# Side-chain changes in a nanobody directed at a HicB family antitoxin

The target is a bacterial toxin-antitoxin system HicB family antitoxin.

Target sequence: MLKYKEYIGNNIEYDAEGKIFTGEVLGLRTVLTFQGRTPEEVETSFKETIDLYIEMCKQDDVSPERPYSGKFNVRIPPELHREIALQASAEKMSINDWAIKAFEKAVQ

Starting nanobody, numbered sequentially rather than by an antibody scheme: QLQLVESGGGLVQAGGSMRLSCAASGTDIANVMGWHRQAPGKQRELVAKIFADVTSYDDSVKGRFTISRDNTKNTVYLQMNSLKVEDTAVYYCAARVLNGRSEEYWGQGTQVTVSS

In silico complex, binder last:
Amino acid sequence: MLKYKEYIGNNIEYDAEGKIFTGEVLGLRTVLTFQGRTPEEVETSFKETIDLYIEMCKQDDVSPERPYSGKFNVRIPPELHREIALQASAEKMSINDWAIKAFEKAVQ
Amino acid sequence: QLQLVESGGGLVQAGGSMRLSCAASGTDIANVMGWHRQAPGKQRELVAKIFADVTSYDDSVKGRFTISRDNTKNTVYLQMNSLKVEDTAVYYCAARVLNGRSEEYWGQGTQVTVSS
Repeated sequence: MLKYKEYIGNNIEYDAEGKIFTGEVLGLRTVLTFQGRTPEEVETSFKETIDLYIEMCKQDDVSPERPYSGKFNVRIPPELHREIALQASAEKMSINDWAIKAFEKAVQ
Repeated sequence: QLQLVESGGGLVQAGGSMRLSCAASGTDIANVMGWHRQAPGKQRELVAKIFADVTSYDDSVKGRFTISRDNTKNTVYLQMNSLKVEDTAVYYCAARVLNGRSEEYWGQGTQVTVSS
């Protein structure tokens, strides 16, 4: 596991055909990968990839996506969606706040 | 190591559209891909680049050109709409490999000629 600024790199795999190690930056919707043929190249590629990503976002006046932003999408059965909405309403809370409570309980 | 092969250039009338393609092959993974152009007597200039899902465009082509990438074919495309005579140039595909050495690779170029 690699760390640089607030980003985490992992899932490093060897591609035998290209004789190259590849890895990915975790916790982003954007797919960022890094590569190298030695441990040093892999680590340098990880840092270069993060720095370039940040730079390009800045050039476009866009904030770089932070890993694990607290935002993600789920697709759930319509019946479950309805049940969640009814429970949240009964407890006088948003669906979002209801979900936070449920997630906090599940990750204990 | 990368090789870049452009295709899709040619002659087109002003107001028309054209799509350029650039296929990358080799043992390295192109992190950044993009297009540059060089008009006669001018310096080569960046047109568009793509890194992951982040794109950047020269102001002269914003709203008219769109860069996209198909990672399954390792190919980058430049869709050029509302072409102007000023867009006439040799278009070059370029790629950067972020492998600690920041290597750059260039295609041979493809001519785009926009007639009035």

Every structure and binding outcome described here comes from computation, not experiment.

## CDR contacts with the target's strand and helix

The first variant combines I29->S in CDR1 with L98->S in CDR3, and its predicted affinity is reduced. Both serines keep the backbone hydrogen bonds, to target Q35 and S45 respectively, but lose the packing against target Q35 and T49, probably because they are too small. Binder N31 also moves its hydrogen bond from target Q35 to T49. The starting design remains the incumbent, the best so far and the basis of the next variant.

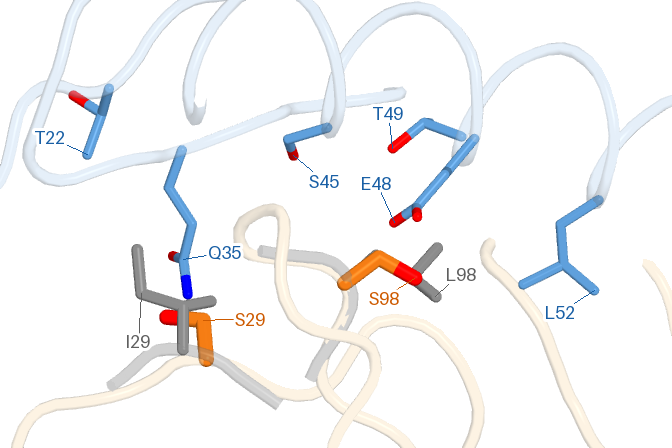
I29->S and L98->S near target Q35, S45 and T49, with old side chains gray, new ones orange and target residues blue. Each close-up shows one of several predicted models, with close polar atoms joined by dashes; the text goes by what most predictions agree on, which may be fewer bonds.

After V54->R, L98->F and G100->A, modelled binding is weaker. Binder R54 adds a salt bridge to target D60, and F98 lies along the target helix, but CDR3 loses its backbone hydrogen bonds to target S45 and E48. Those bonds may matter more than the added contacts.

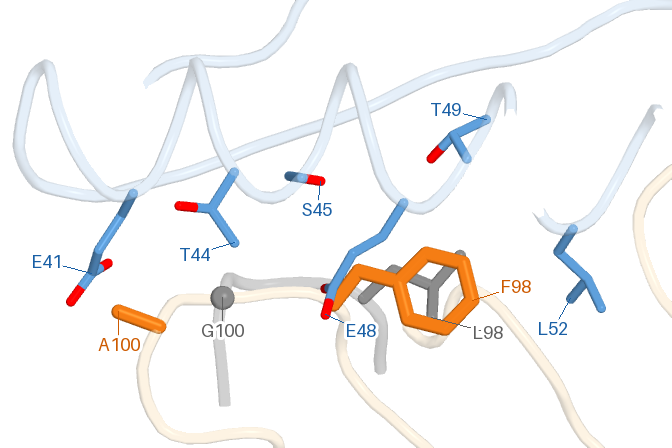
L98->F and G100->A near target T44, S45, E48 and T49.

Introducing V54->F alone should make binding tighter. This CDR2 position meets target Y53, M56 and C57 before and after, and the larger ring plausibly covers that hydrophobic patch more fully. Binder D53 loses its hold on target T30, and F51 its packing against target T49, yet the variant becomes the incumbent.

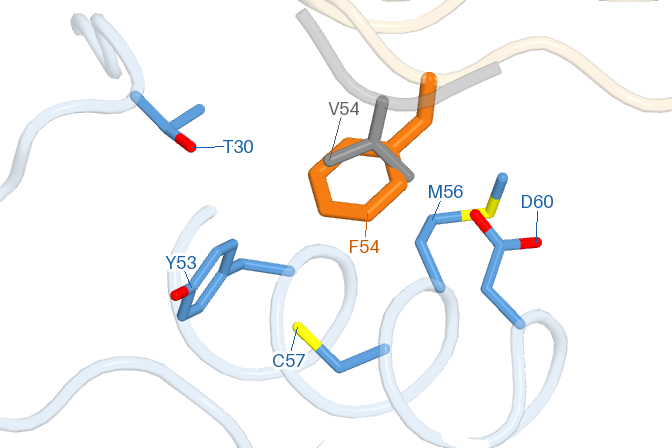
V54->F beside target Y53, M56 and C57.

For R96->A with L98->Q, the computed consequence for complex formation is a large loss. Glutamine keeps the backbone bond to target S45 but gives up leucine's packing against E48 and T49, and binder N31 loses its bond to target Q35. Position 96 has no stable contact in either form, although an indirect effect on the loop cannot be excluded.

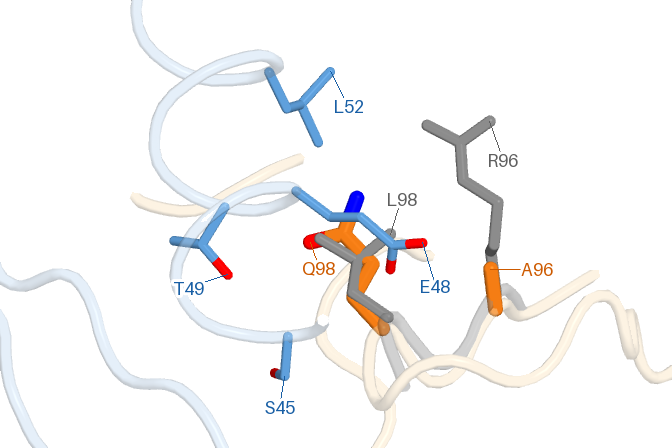
R96->A and L98->Q with target S45, E48, T49 and L52.

Under V32->A, interaction with the target is predicted to be disfavoured. Binder V32 only grazes target L52, and alanine makes no lasting contact. So small a difference hardly explains the result; valine may help support CDR1.

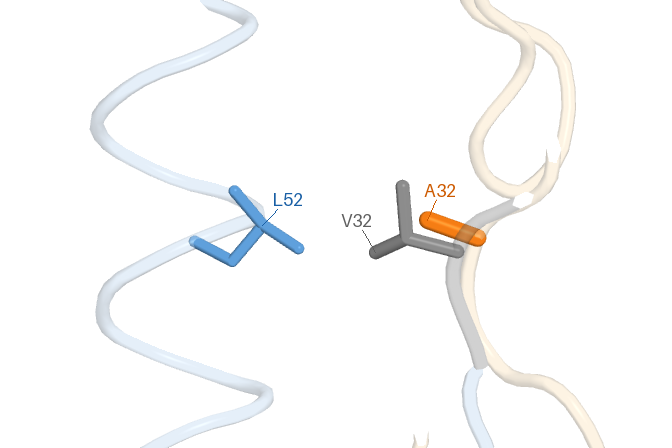
V32->A near target L52.

Predicted affinity after D28->Q and V97->A is essentially unchanged. Position 28 trades a salt bridge with target R37 for packing against I20, while position 97 stays at the fringe of target Q35. Gains and losses may cancel, and neither change is kept.

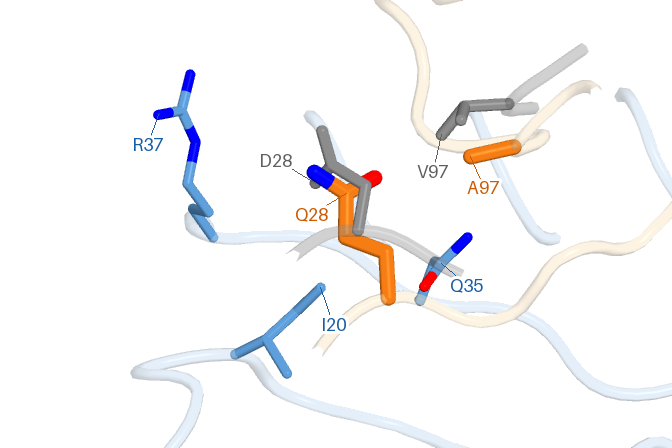
D28->Q and V97->A near target I20, Q35 and R37.

## CDR2 and the hydrophobic patch

Binding after F51->L is greatly reduced in the model. Leucine reaches the same target residues as phenylalanine (L32, L52, Y53 and M56) and adds T49, while binder T27 loses a hydrogen bond to target R37. These contacts do not account for the size of the loss, which suggests that the ring's shape and volume matter.

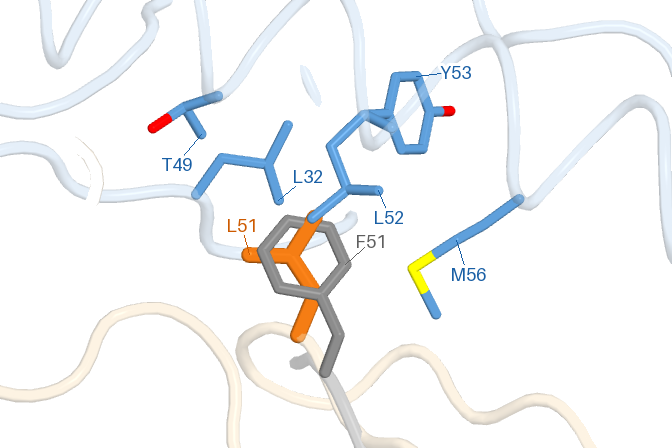
F51->L among target L32, L52, Y53 and M56.

Making D28->L together with the reversion F54->V should weaken binding. Leucine forfeits the salt bridge to target R37 and only brushes I20 and Q35. Valine retains the ring's target partners, but the earlier single change at 54 suggests that it contributes to the loss. F54 stays in the incumbent.

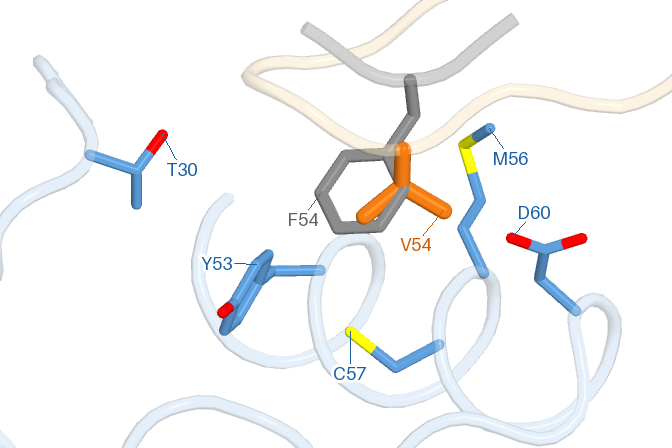
F54->V beside target Y53, M56 and C57.

## The surface around target Q35 and R37

I29->V makes no appreciable difference to predicted complex formation. Valine preserves both the backbone hydrogen bond and the packing with target Q35, so isoleucine's extra carbon appears dispensable. The incumbent keeps I29.

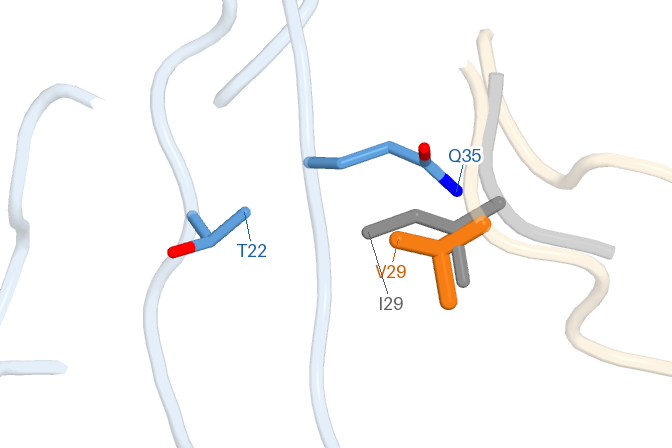
I29->V near target T22 and Q35.

With D28->Y and I29->D, the interaction is expected to be largely unaffected. Tyrosine replaces the salt bridge with packing against target I20, Q35 and R37 and a hydrogen bond to E41. Aspartate keeps only the backbone bond to target Q35. One change may offset the other, and neither is carried forward.

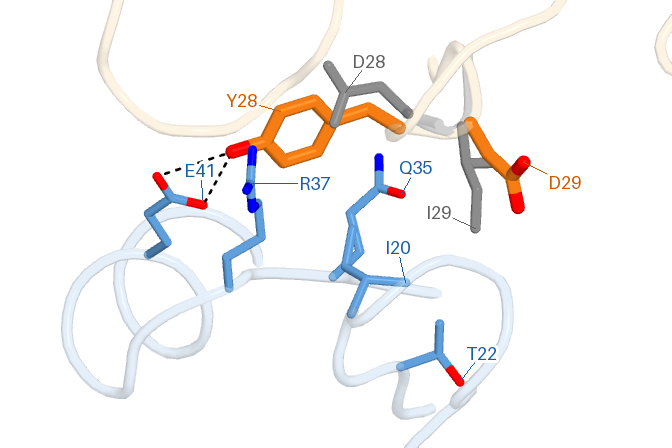
D28->Y and I29->D near target I20, Q35, R37 and E41.

Computed affinity after D28->F and S56->K is improved. Phenylalanine gives up the salt bridge and spreads across target I20, Q35, G36 and R37. In CDR2, lysine rests against target M56 and Q59, which serine scarcely reaches, and pairs with D60. Either the broad ring or the new charge pair could be responsible, and both changes enter the incumbent.

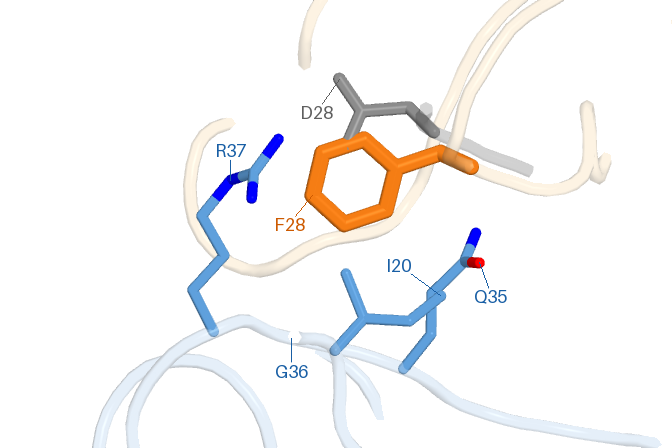
D28->F beside target I20, Q35, G36 and R37.

After A30->P and R101->K, modelled binding is about the same. Position 30 has no persistent target contact either way. Lysine preserves the salt bridge to target E41 and removes arginine's close approach to the like-charged target R37, with no evident benefit. The incumbent stands.

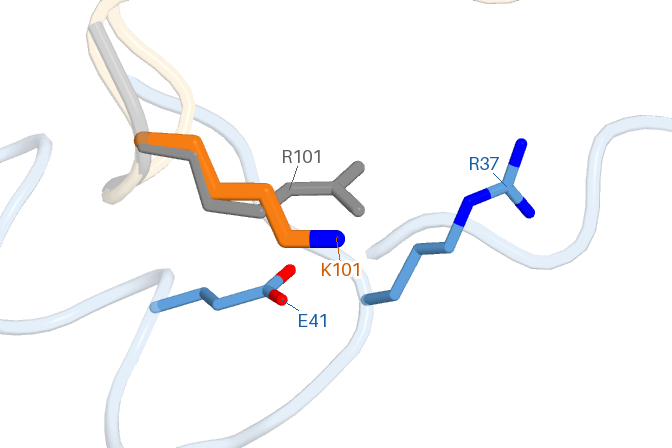
R101->K near target R37 and E41.

Adding F28->I and N99->S should make binding weaker. Isoleucine retains only target I20 from the surface that the ring covers, and binder T27 loses its own packing there. Position 99 touches the target lightly in both forms, so reduced coverage at 28 is the likelier cause.

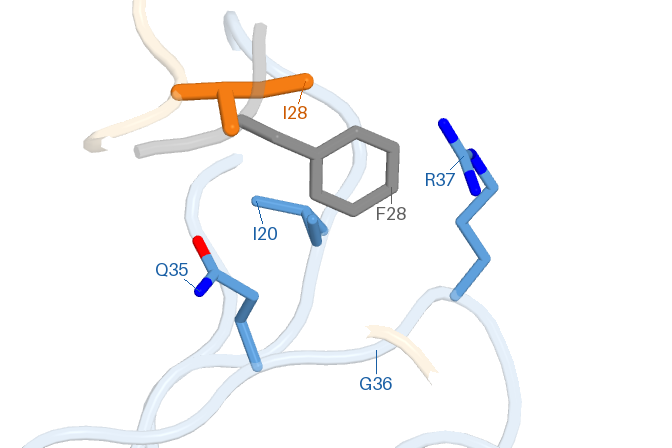
F28->I beside target I20, Q35, G36 and R37.

## The acidic helix residues and neighbouring surfaces

For N31->D, R96->L and S102->K, the predicted consequence for complex formation is a gain. Binder D31 loses the hydrogen bond to target Q35, and L96, like the arginine, has no stable target contact. K102 settles against target E48, which serine only skims, and its length and positive charge plausibly suit that acidic residue. The contributions cannot be separated, and all three changes join the incumbent.

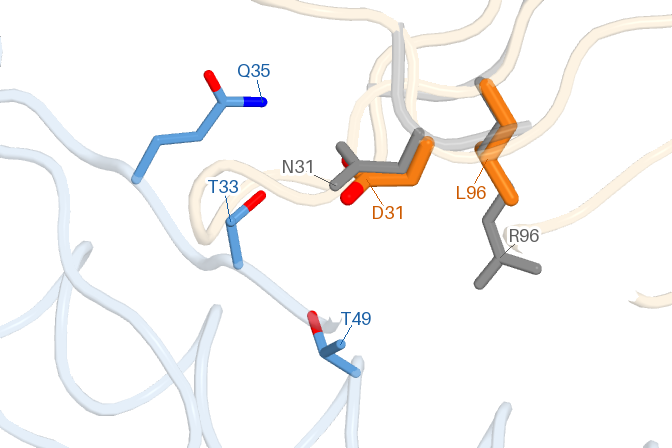
N31->D and R96->L with target T33, Q35 and T49.

Under F28->L, N99->G and K102->S, the modelled interaction is disfavoured. Leucine keeps only target R37 among the ring's partners, serine loses target E48, and binder L98 loses its backbone bond to target S45. New backbone bonds from binder G99 and G100 to target E48, and a salt bridge from binder E103 to target R37, apparently do not compensate.

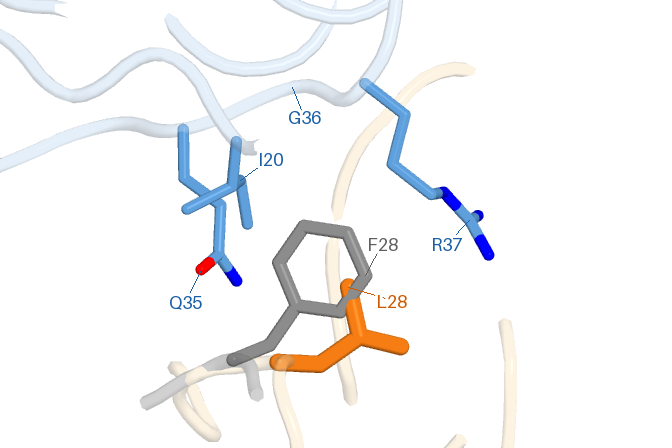
F28->L beside target I20, Q35, G36 and R37.

Predicted affinity after F28->G, F51->Y and D53->I is sharply reduced, and the binder shifts on the target. Glycine loses all the packing at 28. Tyrosine leaves target L32 and L52 and hydrogen-bonds to D60, perhaps because its hydroxyl is poorly suited to the hydrophobic site. Position 53 goes from grazing target T30 to lying against R29. No single change can be assigned the loss.

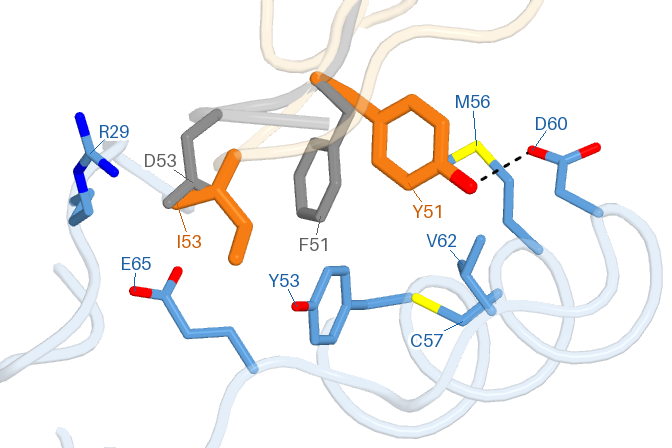
F51->Y and D53->I near target R29, Y53, M56 and D60, with the old binder laid onto the new pose.

Binding after R101->N is computed to stay about level. A hydrogen bond to target E41 replaces the salt bridge, suggesting that a neutral polar partner suffices. The incumbent keeps R101.

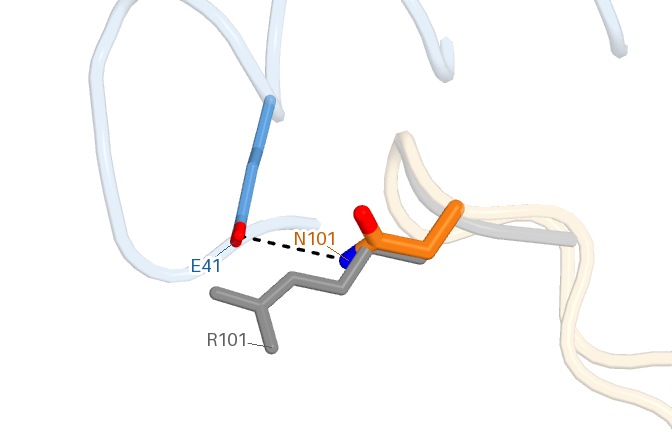
R101->N near target E41.

## The whole interface

The best design carries D28->F, N31->D, V54->F, S56->K, R96->L and S102->K. It is predicted to bind far better than the starting nanobody, and its interface is modelled with confidence.

Final sequence: QLQLVESGGGLVQAGGSMRLSCAASGTFIADVMGWHRQAPGKQRELVAKIFADFTKYDDSVKGRFTISRDNTKNTVYLQMNSLKVEDTAVYYCAALVLNGRKEEYWGQGTQVTVSS

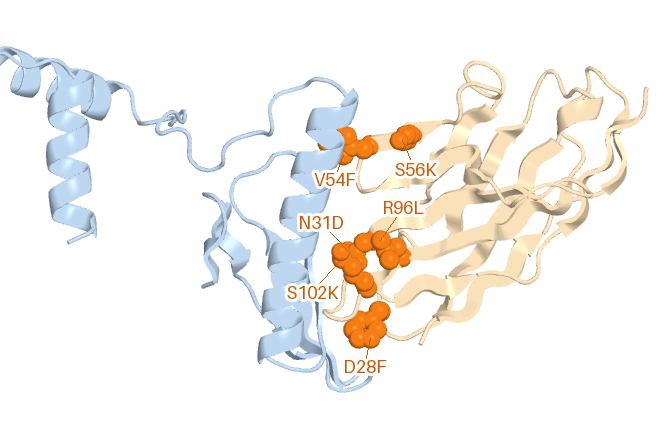
The final complex, with the target pale blue, the binder pale orange and side chains that differ from the start as orange spheres.

The predictions favour aromatic rings on two target surfaces. Binder F51 and F54 cover the hydrophobic patch of target L32, L52, Y53, M56 and C57, and single changes show each outperforming a smaller aliphatic residue. Binder F28 covers target I20 and Q35 to R37, although its support comes only from combined changes.

Around these rings, the favoured designs keep backbone hydrogen bonds from binder position 29 to target Q35 and from binder L98 to target S45. Isoleucine or valine serves at 29, and arginine, lysine or asparagine at 101 can partner target E41. Lysines at 56 and 102, near acidic target residues, accompany predicted gains, as do D31 and L96. None is tested alone, and of these only K102 is among the final model's main contacts.

The predictions argue against removing the rings, shrinking V32 or replacing L98, and the one variant with tyrosine at 51 fares very poorly. They also give little reason to trade packing or backbone bonds for a new salt bridge, since several variants that gain one are still expected to bind more weakly.